Changing a nanobody against DNA polymerase III subunit beta

The target is DNA polymerase III subunit beta from Gammaproteobacteria, possibly a single domain of it: MNSSLSVNDLSSFFAARQHVLAALLFGSFATGRANMQSDLDIAVIPDNPLSANQTMALVRDLAMQFGRPVDVIDLAVQHGPVASEALTRGRLVYCADPVAYAERLRRMVYDQEDFVSVLRKADQMVIQRWLKTS

The starting nanobody, numbered sequentially along its chain, is: QVQLQESGGGLVQAGGSLRLSCAASGNISSIDAMGWYRQAPGKEREFVASINVFGNTDYADSVKGRFTISRDNAKNTVYLQMNSLKPEDTAVYYCAVQKTLEAFGEGNIDYWGQGTQVTVSS

In silico complex, binder last:
């Protein structure tokens, strides 16, 4: 009933939304392992952090168009392993502002170095092995 | 709306190599994945290899390490390099196109090529 997921449809979806500067697809769709039950994992770089209403509208609109559960990550505010996965293993499906996208990548790399440095004092060997296996 | 032209099939001795090509034309901007299936006489068509728009590849267990799929975006062509060929690899090989990002699979295939014969002799 709802359309299948294509790169062109994702790009067109975000092109209609001026407050989104870039969008990335990550998770099973980005790796080619998605099935009919897979969630749609989307990370966005908005011009300003998304309000709760804006996030809910994106989730609702994406879920309605693509016929599956949707997770949206706002990279303006979210950090940590999921944001790192989205930026390092995700696939850019829309970009209106390449400079904003590049800056977000640069910031994430810097944050990872700080995180690894702190974990070296606590329990870095376990974390390092996990990061190396991805 | 998408046309597929396979080439590169033929007869080869066991242990030999062949390279299959599949050139796509028409509405190629809609292609999110391409790949290969094969069908031996009396058997069901089976998955061989795929590559998607992001460069992710997948292989059937029976061909891993021997076959390599690659893509030439400038020519809109996908290649299947088949090394260390065995008589069990004898089949008609079909190029397939998928216009979506779901895992490459027969139920998701939008276009099929006409097939090219690969015969591996003992």
């Amino acid at each position: 009933m709802n359309s299948s997921l294509s790169v062109n449809d994702l790009s067109s979806f975000f092109a209609a939304r001026q407050h989104v500067l870039a969008a990335l697809l990550f998770g099973s769709f980005a790796t080619g392992r998605a099935n009919m039950q897979s969630d749609l994992d989307i990370a966005v770089i908005p011009d300003n952090p998304l309000s709760a209403n804006q996030t809910m509208a994106l989730v609702r609109d994406l879920a309605m168009q693509f016929g599956r559960p949707v997770d949206v990550i706002d990279l303006a505010v979210q950090h940590g392993p999921v944001a790192s996965e989205a930026l390092t293993r995700g696939r850019l499906v829309y970009c209106a502002d390449p400079v904003a996208y590049a800056e977000r990548l640069r910031r994430m790399v810097y944050d990872q170095e700080d995180f690894v440095s702190v974990l070296r004092k606590a329990d870095q060997m376990v974390i390092q092995r996990w990061l190396k296996t991805s | 709306q998408v046309q597929l032209q396979e080439s590169g099939g033929g007869l080869v001795q066991a242990g030999g190599s062949l390279r299959l090509s599949c050139a796509a034309s028409g509405n190629i901007s809609s292609i999110d994945a391409m790949g290969w299936y094969r069908q031996a006489p009396g058997k069901e068509r089976e998955f061989v290899a795929s590559i998607n728009v992001f460069g992710n590849t997948d292989y059937a267990d029976s061909v891993k390490g021997r076959f390599t799929i690659s893509r030439d975006n400038a020519k809109n062509t996908v290649y299947l390099q088949m090394n260390s060929l065995k008589p069990e690899d004898t089949a008609v090989y079909y190029c397939a196109v998928q216009k979506t990002l779901e895992a490459f699979g027969e139920g998701n295939i939008d276009y099929w090529g006409q097939g090219t014969q690969v015969t591996v002799s003992s």

All structures here are computer models of the nanobody with its target, and every binding outcome is a prediction drawn from them, not a measurement.

1. What does S29G+S30V+T100S+G105E do to the starting design? The mutant ranks higher and becomes the parent sequence. In CDR1, Gly29 gives up the backbone hydrogen bond that Ser29 makes to target Asn8, while Val30 takes on such a bond and packs against target Val7 and Asn8. In CDR3, Ser100 only grazes target Ser4, Leu5 and Ser6, where threonine packs on Ser4 and Leu5, and position 105 has no lasting contact before or after. The whole pose shifts: binder Asn56 reaches target Gly32, but binder Asp32, Glu102 and Ala103 lose their contacts with target Val7, Phe29 and Ala34, respectively. With so much moving together, no single change can take the credit.

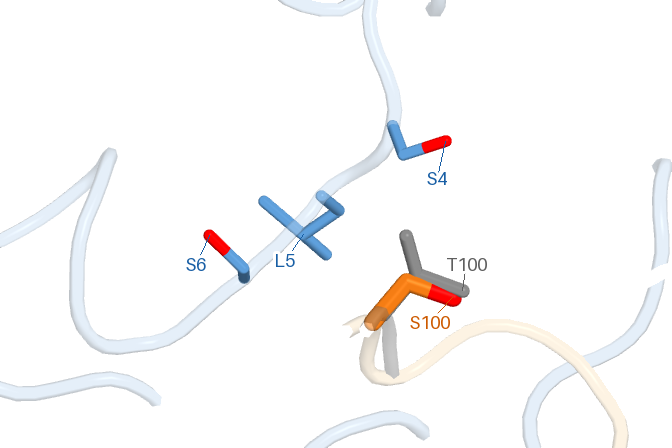
T100S near target Ser4, Leu5 and Ser6, with the old binder laid onto the new pose, the old side chain in gray, the new in orange and target residues in blue. Dashes in these pictures mark polar contacts in a single prediction; the text counts only contacts that most of the models share.

2. How does D32Y+F54Y+K99F+S100D fare? It scores far below the parent sequence, and the model cannot place it with confidence. In the parent, Asp32 of CDR1 packs on target Ser6 and hydrogen bonds to the Val7 backbone, while Phe54 of CDR2 lies against target Val7, Leu25, Ala30 and Arg91. Binder Lys99 and Ser100 make only glancing contacts. Added bulk at 32 or a hydroxyl among the nonpolar neighbors of 54 could be responsible, but this mutant cannot separate the causes.

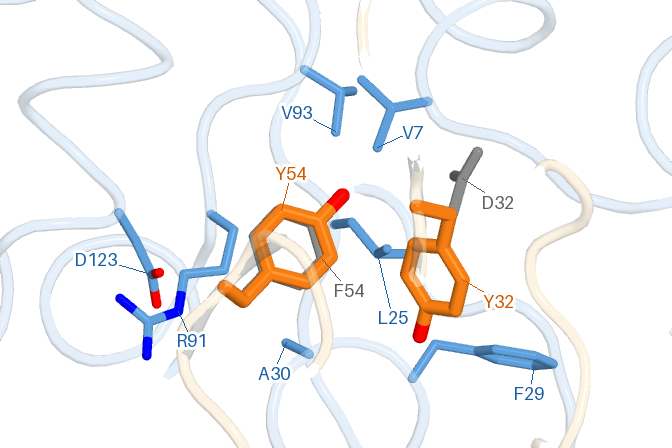
F54Y and D32Y overlaid on the earlier pose, with target residues including Val7, Leu25, Ala30 and Arg91.

3. What happens with D32N alone? Computed binding goes down sharply, and no reliable pose emerges. Asparagine is nearly the size of aspartate but replaces the charged carboxylate with a neutral amide. A carboxylate is a strong acceptor for a backbone NH, so the likely inference is that the binder's hydrogen bond to target Val7 depends on this chemistry, and that shape alone is insufficient.

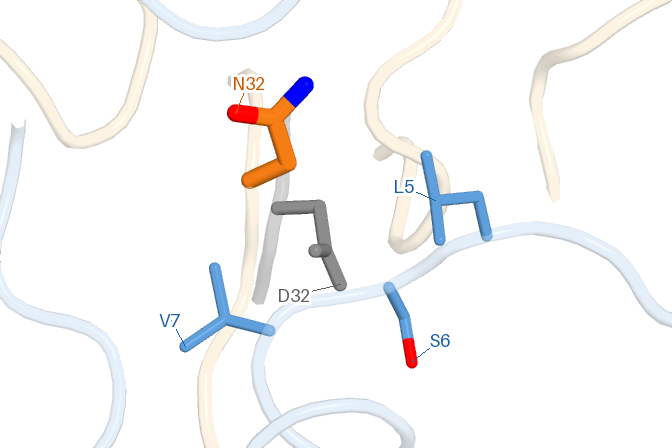
D32N beside target Leu5, Ser6 and Val7.

4. Where does G29L+V30I+K99E+S100D rank? It falls far below the parent sequence, with no trustworthy placement on the target. The CDR1 changes add bulk next to target Val7 and Asn8, where binder Val30 packs and hydrogen bonds. The CDR3 changes put neighboring negative charges near target Ser4 to Ser6, a stretch that binder Lys99 and Ser100 only brush. Either crowding or charge might matter, and the contacts do not say which.

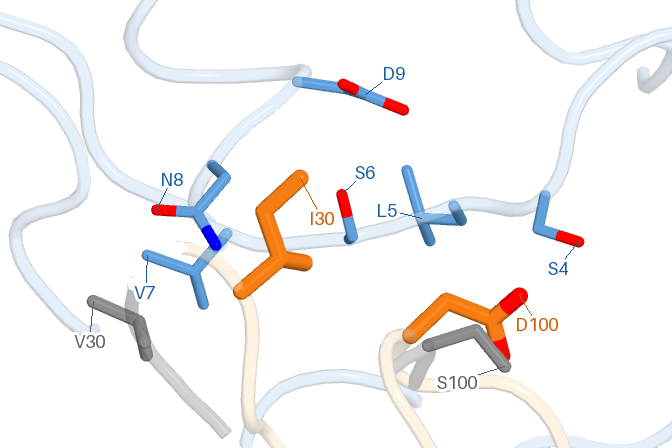
V30I and S100D overlaid on the earlier pose, alongside target Ser4 through Asp9.

5. What is the effect of G55D in CDR2? Computed binding is about the same, and the parent sequence stays. Neither glycine nor aspartate holds a steady contact with the target, which probably explains why a new charge is tolerated here. Binder Val30 loses its backbone hydrogen bond to target Asn8 at no evident cost.

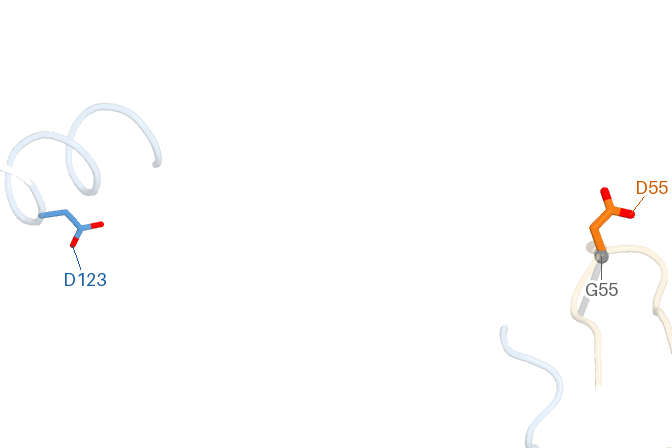
G55D shown with target Asp123.

6. And N56G, one position along? This change is computed to be favorable, and the mutant becomes the parent sequence. Asn56 hydrogen bonds to the backbone of target Ala30 and Thr31 and packs on Thr31 and Gly32, whereas glycine just skims Thr31. In exchange, binder Asn52 now hydrogen bonds to the backbone of target Phe29 and Ala30, and binder Asp58 packs on target Arg33. Binder Val30 loses its Val7 packing and its Asn8 hydrogen bond. Removing the side chain may let CDR2 settle against the end of this target helix, so a residue with good contacts of its own can still be in its neighbors' way.

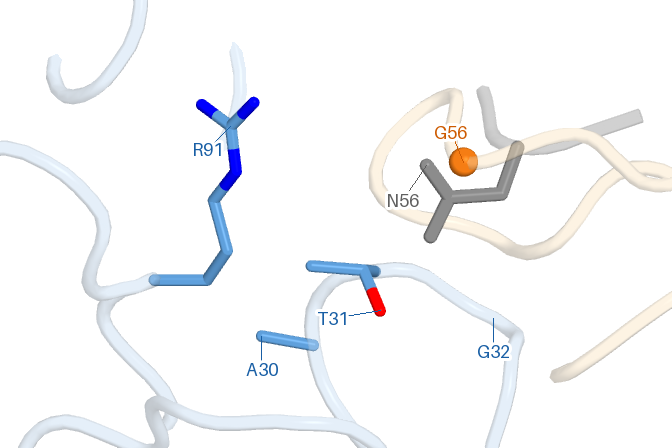
N56G with target Ala30, Thr31, Gly32 and Arg91.

7. What does the model make of E102G in CDR3? The mutant ranks much lower, and its position on the target is uncertain. Glu102 forms a salt bridge with target Arg68 and a hydrogen bond to the backbone of target Leu5. Glycine has no side chain for either and also makes the loop more flexible. The acid probably anchors CDR3.

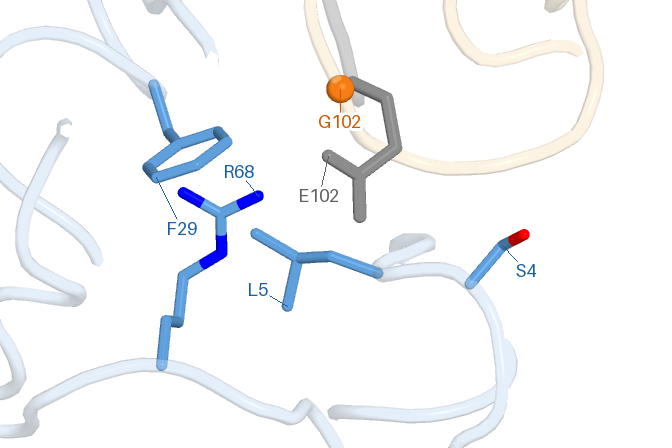
E102G overlaid on the earlier pose, with target Ser4, Leu5, Phe29 and Arg68.

8. How does G29Q+D32E+G55M+D58T compare with the parent sequence? By the model, it is much less likely to bind. Binder Gln29 only brushes target Asn8, and Met55 finds no steady partner. Glu32 keeps the hydrogen bond to the target Val7 backbone and packs on Ser6 and Val7, consistent with a carboxylate suiting that site. Thr58 trades aspartate's salt bridge and packing with target Arg33 for a hydrogen bond to the target Gly32 backbone. Binder Val30 also loses its packing on target Asn8, and Glu102 its bond to target Leu5. The lost salt bridge is a plausible cause, though the changes are not tested separately.

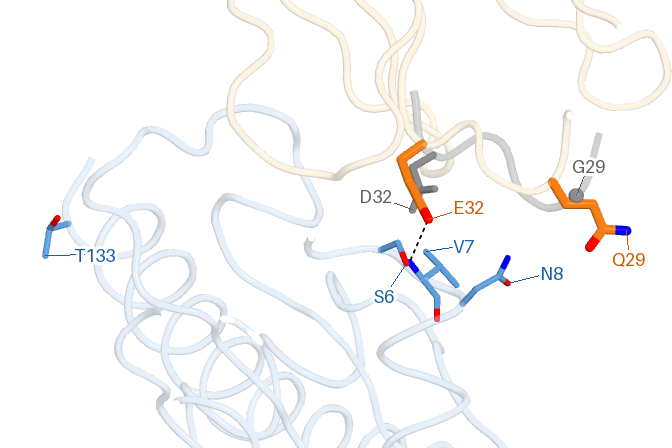
D32E and G29Q with target Ser6, Val7, Asn8 and Thr133.

9. What follows from T57S in CDR2? The mutant ranks level with the parent sequence, which is retained. Binder residue 57 hydrogen bonds to target Arg33 through its own backbone, and serine does this just as threonine does. The extra methyl group appears to contribute little.

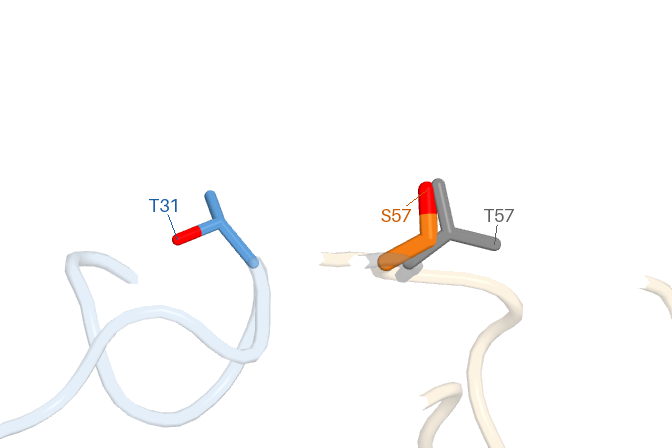
T57S beside target Thr31.

10. How does F54L score? It comes in far below the parent sequence. Leucine still packs on target Val7, Leu25 and Arg91, and makes a backbone hydrogen bond to Arg91, but misses Ala30 and Val93, which the phenylalanine ring reaches. Binder Val53 gains packing on target Val7, while binder Asn52 loses its bond to target Ala30 and Asp58 its packing on target Arg33. Being hydrophobic is apparently not enough: the broad, flat ring may both fill this patch and position the rest of CDR2.

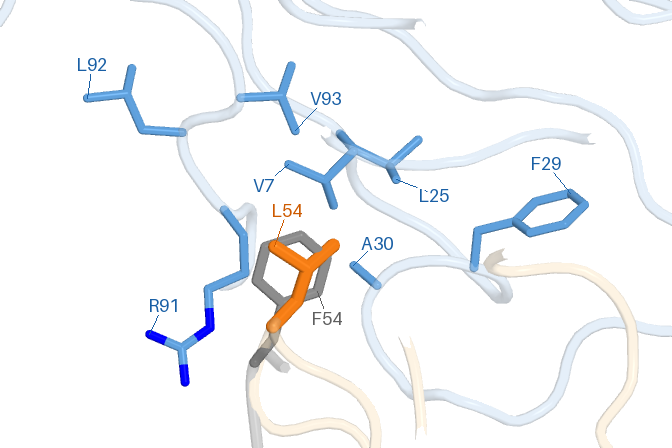
F54L among target residues including Val7, Leu25, Ala30, Arg91 and Val93.

11. What about A103S in CDR3? Computed binding is essentially unchanged, so alanine stays. It lightly touches target Ala34 and Asn35, and serine does the same while also grazing Met36. A small side chain, polar or not, seems acceptable beside this target loop.

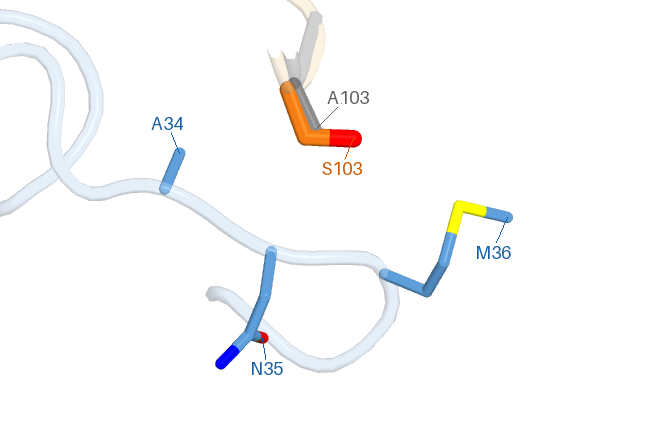
A103S next to target Ala34, Asn35 and Met36.

12. Where does E102D land? It scores about even with the parent sequence, and glutamate is kept. Though shorter by a methylene, binder Asp102 preserves the salt bridge to target Arg68 and the hydrogen bond to the target Leu5 backbone. Set beside the glycine mutant, this suggests that the carboxylate matters more than its exact reach.

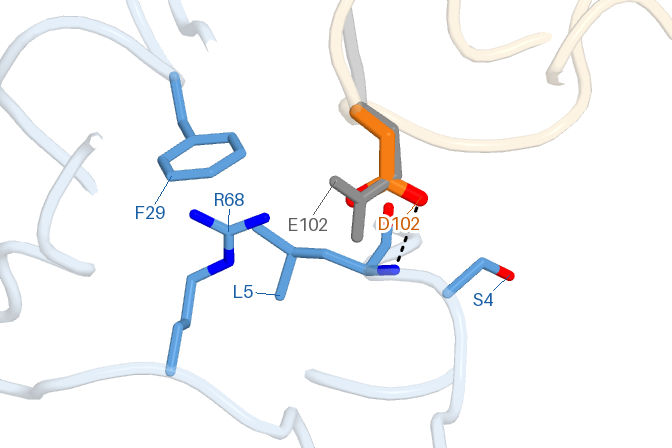
E102D with target Ser4, Leu5, Phe29 and Arg68.

13. What does D32Y do by itself? The change is computed to be strongly unfavorable, leaving no dependable pose. Tyrosine puts a large neutral ring where the binder's aspartate fits against target Ser6 and the Val7 backbone. As with asparagine, loss of the carboxylate is a likely reason, perhaps compounded by bulk. This change alone could account for the result of mutant 2, so that mutant says little about its other changes.

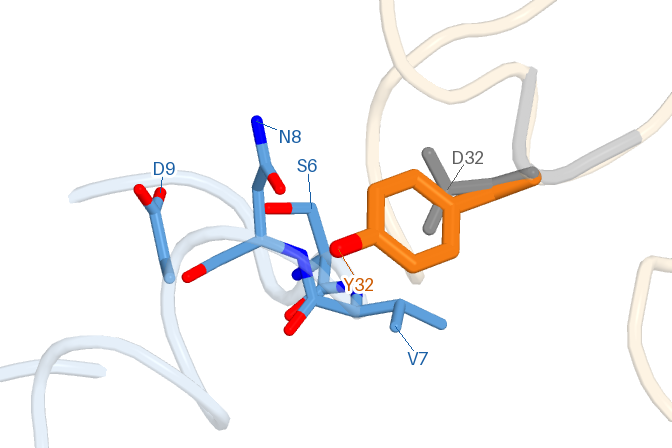
D32Y overlaid on the earlier pose, beside target Ser6, Val7, Asn8 and Asp9.

14. How does A103L turn out? Computed binding goes down by a wide margin. Despite its size, binder Leu103 merely grazes target Ala34 and no longer touches Asn35. Binder Val30 regains packing on target Val7, but Asp58 loses its packing on target Arg33. Since serine is tolerated, a bulky side chain may disturb how the binder sits against this loop, although these modest contact differences do not fully explain so large a drop.

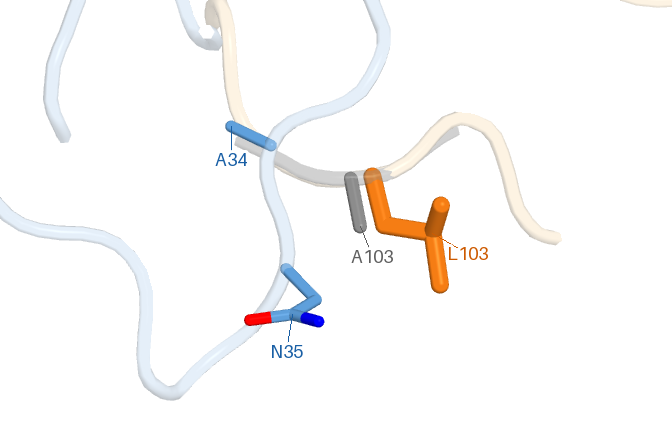
A103L next to target Ala34 and Asn35.

15. What comes of V30S, which restores the starting residue in CDR1? The mutant scores above the parent sequence and replaces it. Valine packs on target Asn8, whereas serine hardly touches it, and binder Asp32 recovers its packing on target Val7. The smaller, polar residue may let Asp32 seat more closely. Valine arrived in a favorable group of changes, yet in the present background the model prefers serine.

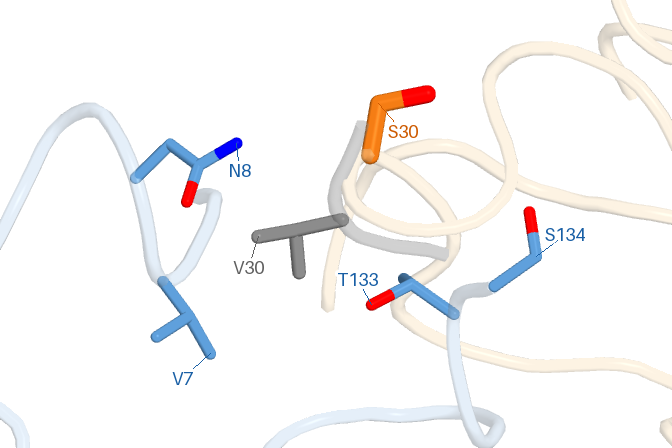
V30S with target Val7, Asn8, Thr133 and Ser134.

16. What does I31W do next door? It ranks far lower than the parent sequence. Binder Ile31 packs on target Trp130, but tryptophan in its place keeps no steady contact with the target. A new hydrogen bond from binder Ser30 to target Asn8 does not make up the difference. The large indole probably cannot fit where the compact, branched isoleucine does.

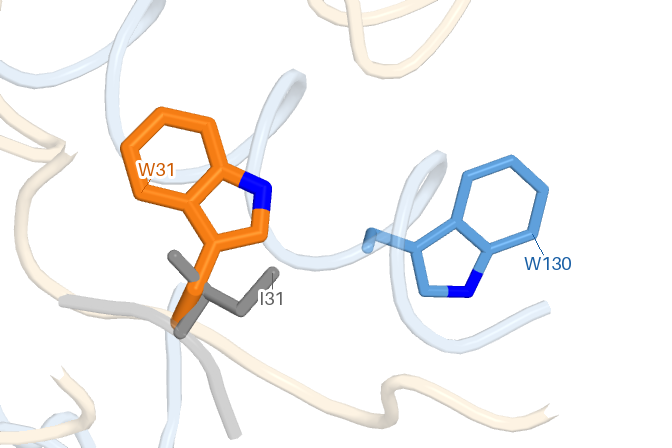
I31W shown with target Trp130.

17. What is the outcome of F54S? By the model, the mutant is far less likely to bind, and it has no well-defined pose. In the parent, binder Phe54 packs on target Val7, Leu25, Ala30 and Arg91 and hydrogen bonds to Arg91 through its backbone. Serine retains the backbone atoms but would leave the largely nonpolar patch uncovered, which points again to the ring.

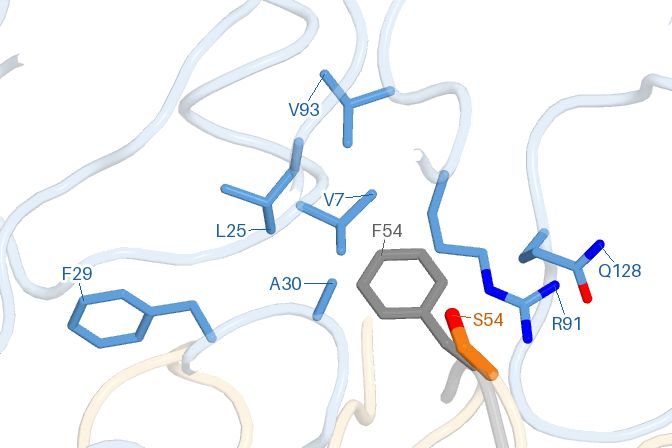
F54S overlaid on the earlier pose, with target residues including Val7, Leu25, Ala30 and Arg91.

18. And F54R at the same position? This change is computed to be very unfavorable, and the model finds no convincing placement. Arginine is large, but it would bring a flexible, positively charged side chain against target Val7 and Leu25 and close to the like charge of target Arg91. Together, leucine, serine and arginine suggest that the site needs both the shape and the nonpolar face of phenylalanine.

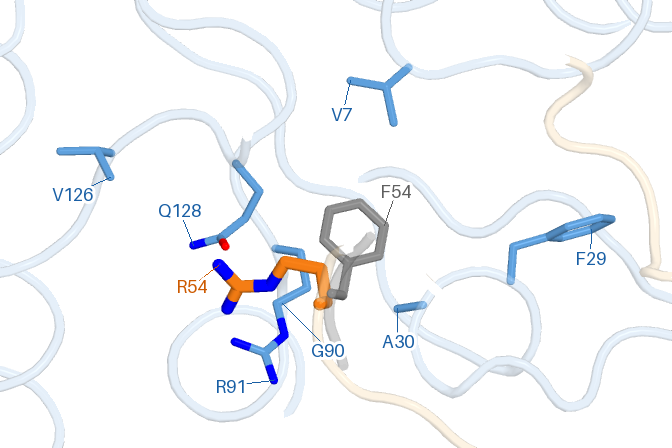
F54R overlaid on the earlier pose, with target residues including Val7, Phe29, Ala30 and Arg91.

The best design overall is mutant 15, which differs from the start by S29G+N56G+T100S+G105E. It ranks far higher than the starting nanobody, and its interface is predicted with confidence.

Its sequence is: QVQLQESGGGLVQAGGSLRLSCAASGNIGSIDAMGWYRQAPGKEREFVASINVFGGTDYADSVKGRFTISRDNAKNTVYLQMNSLKPEDTAVYYCAVQKSLEAFEEGNIDYWGQGTQVTVSS

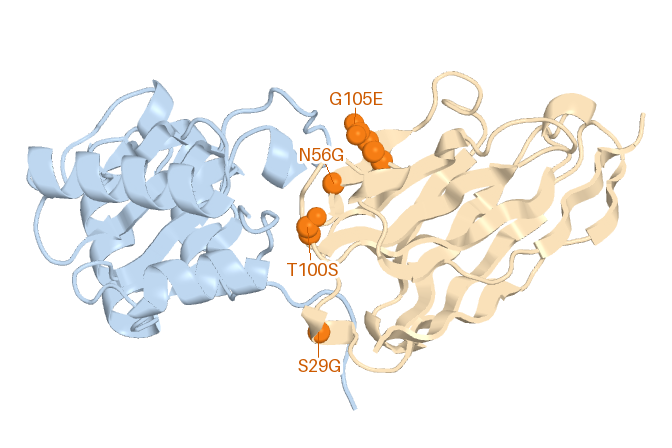
The whole final complex, with the target in pale blue, the binder in pale orange and the side chains that differ from the start as orange spheres.

What, then, does this target want from a binder? The predictions favor phenylalanine at binder position 54, covering target Val7, Leu25, Ala30 and Arg91, and isoleucine at 31 against target Trp130. They favor aspartate at 32 for the target Val7 backbone, and either glutamate or aspartate at 102 for target Arg68 and the Leu5 backbone. Binder Asp58 pairs with target Arg33 and looks worth keeping, though it is never changed alone.

Other modeled contacts go untested. Binder Leu101 packs on target Leu5 and Val7 and bonds backbone to backbone with Leu5, while binder Asn52 bonds to the backbone of target Phe29 and Ala30. Binder Ile28, Met34 and Val53 add nonpolar packing along target Gln128 to Leu131.

Around these contacts the predictions favor small binder residues: serine at 30, glycine at 56, and alanine or serine at 103. Position 55 tolerates aspartate, and 57 tolerates serine. They weigh against removing the acid at 32 or 102, putting leucine, serine or arginine at 54, and adding bulk at 31 or 103.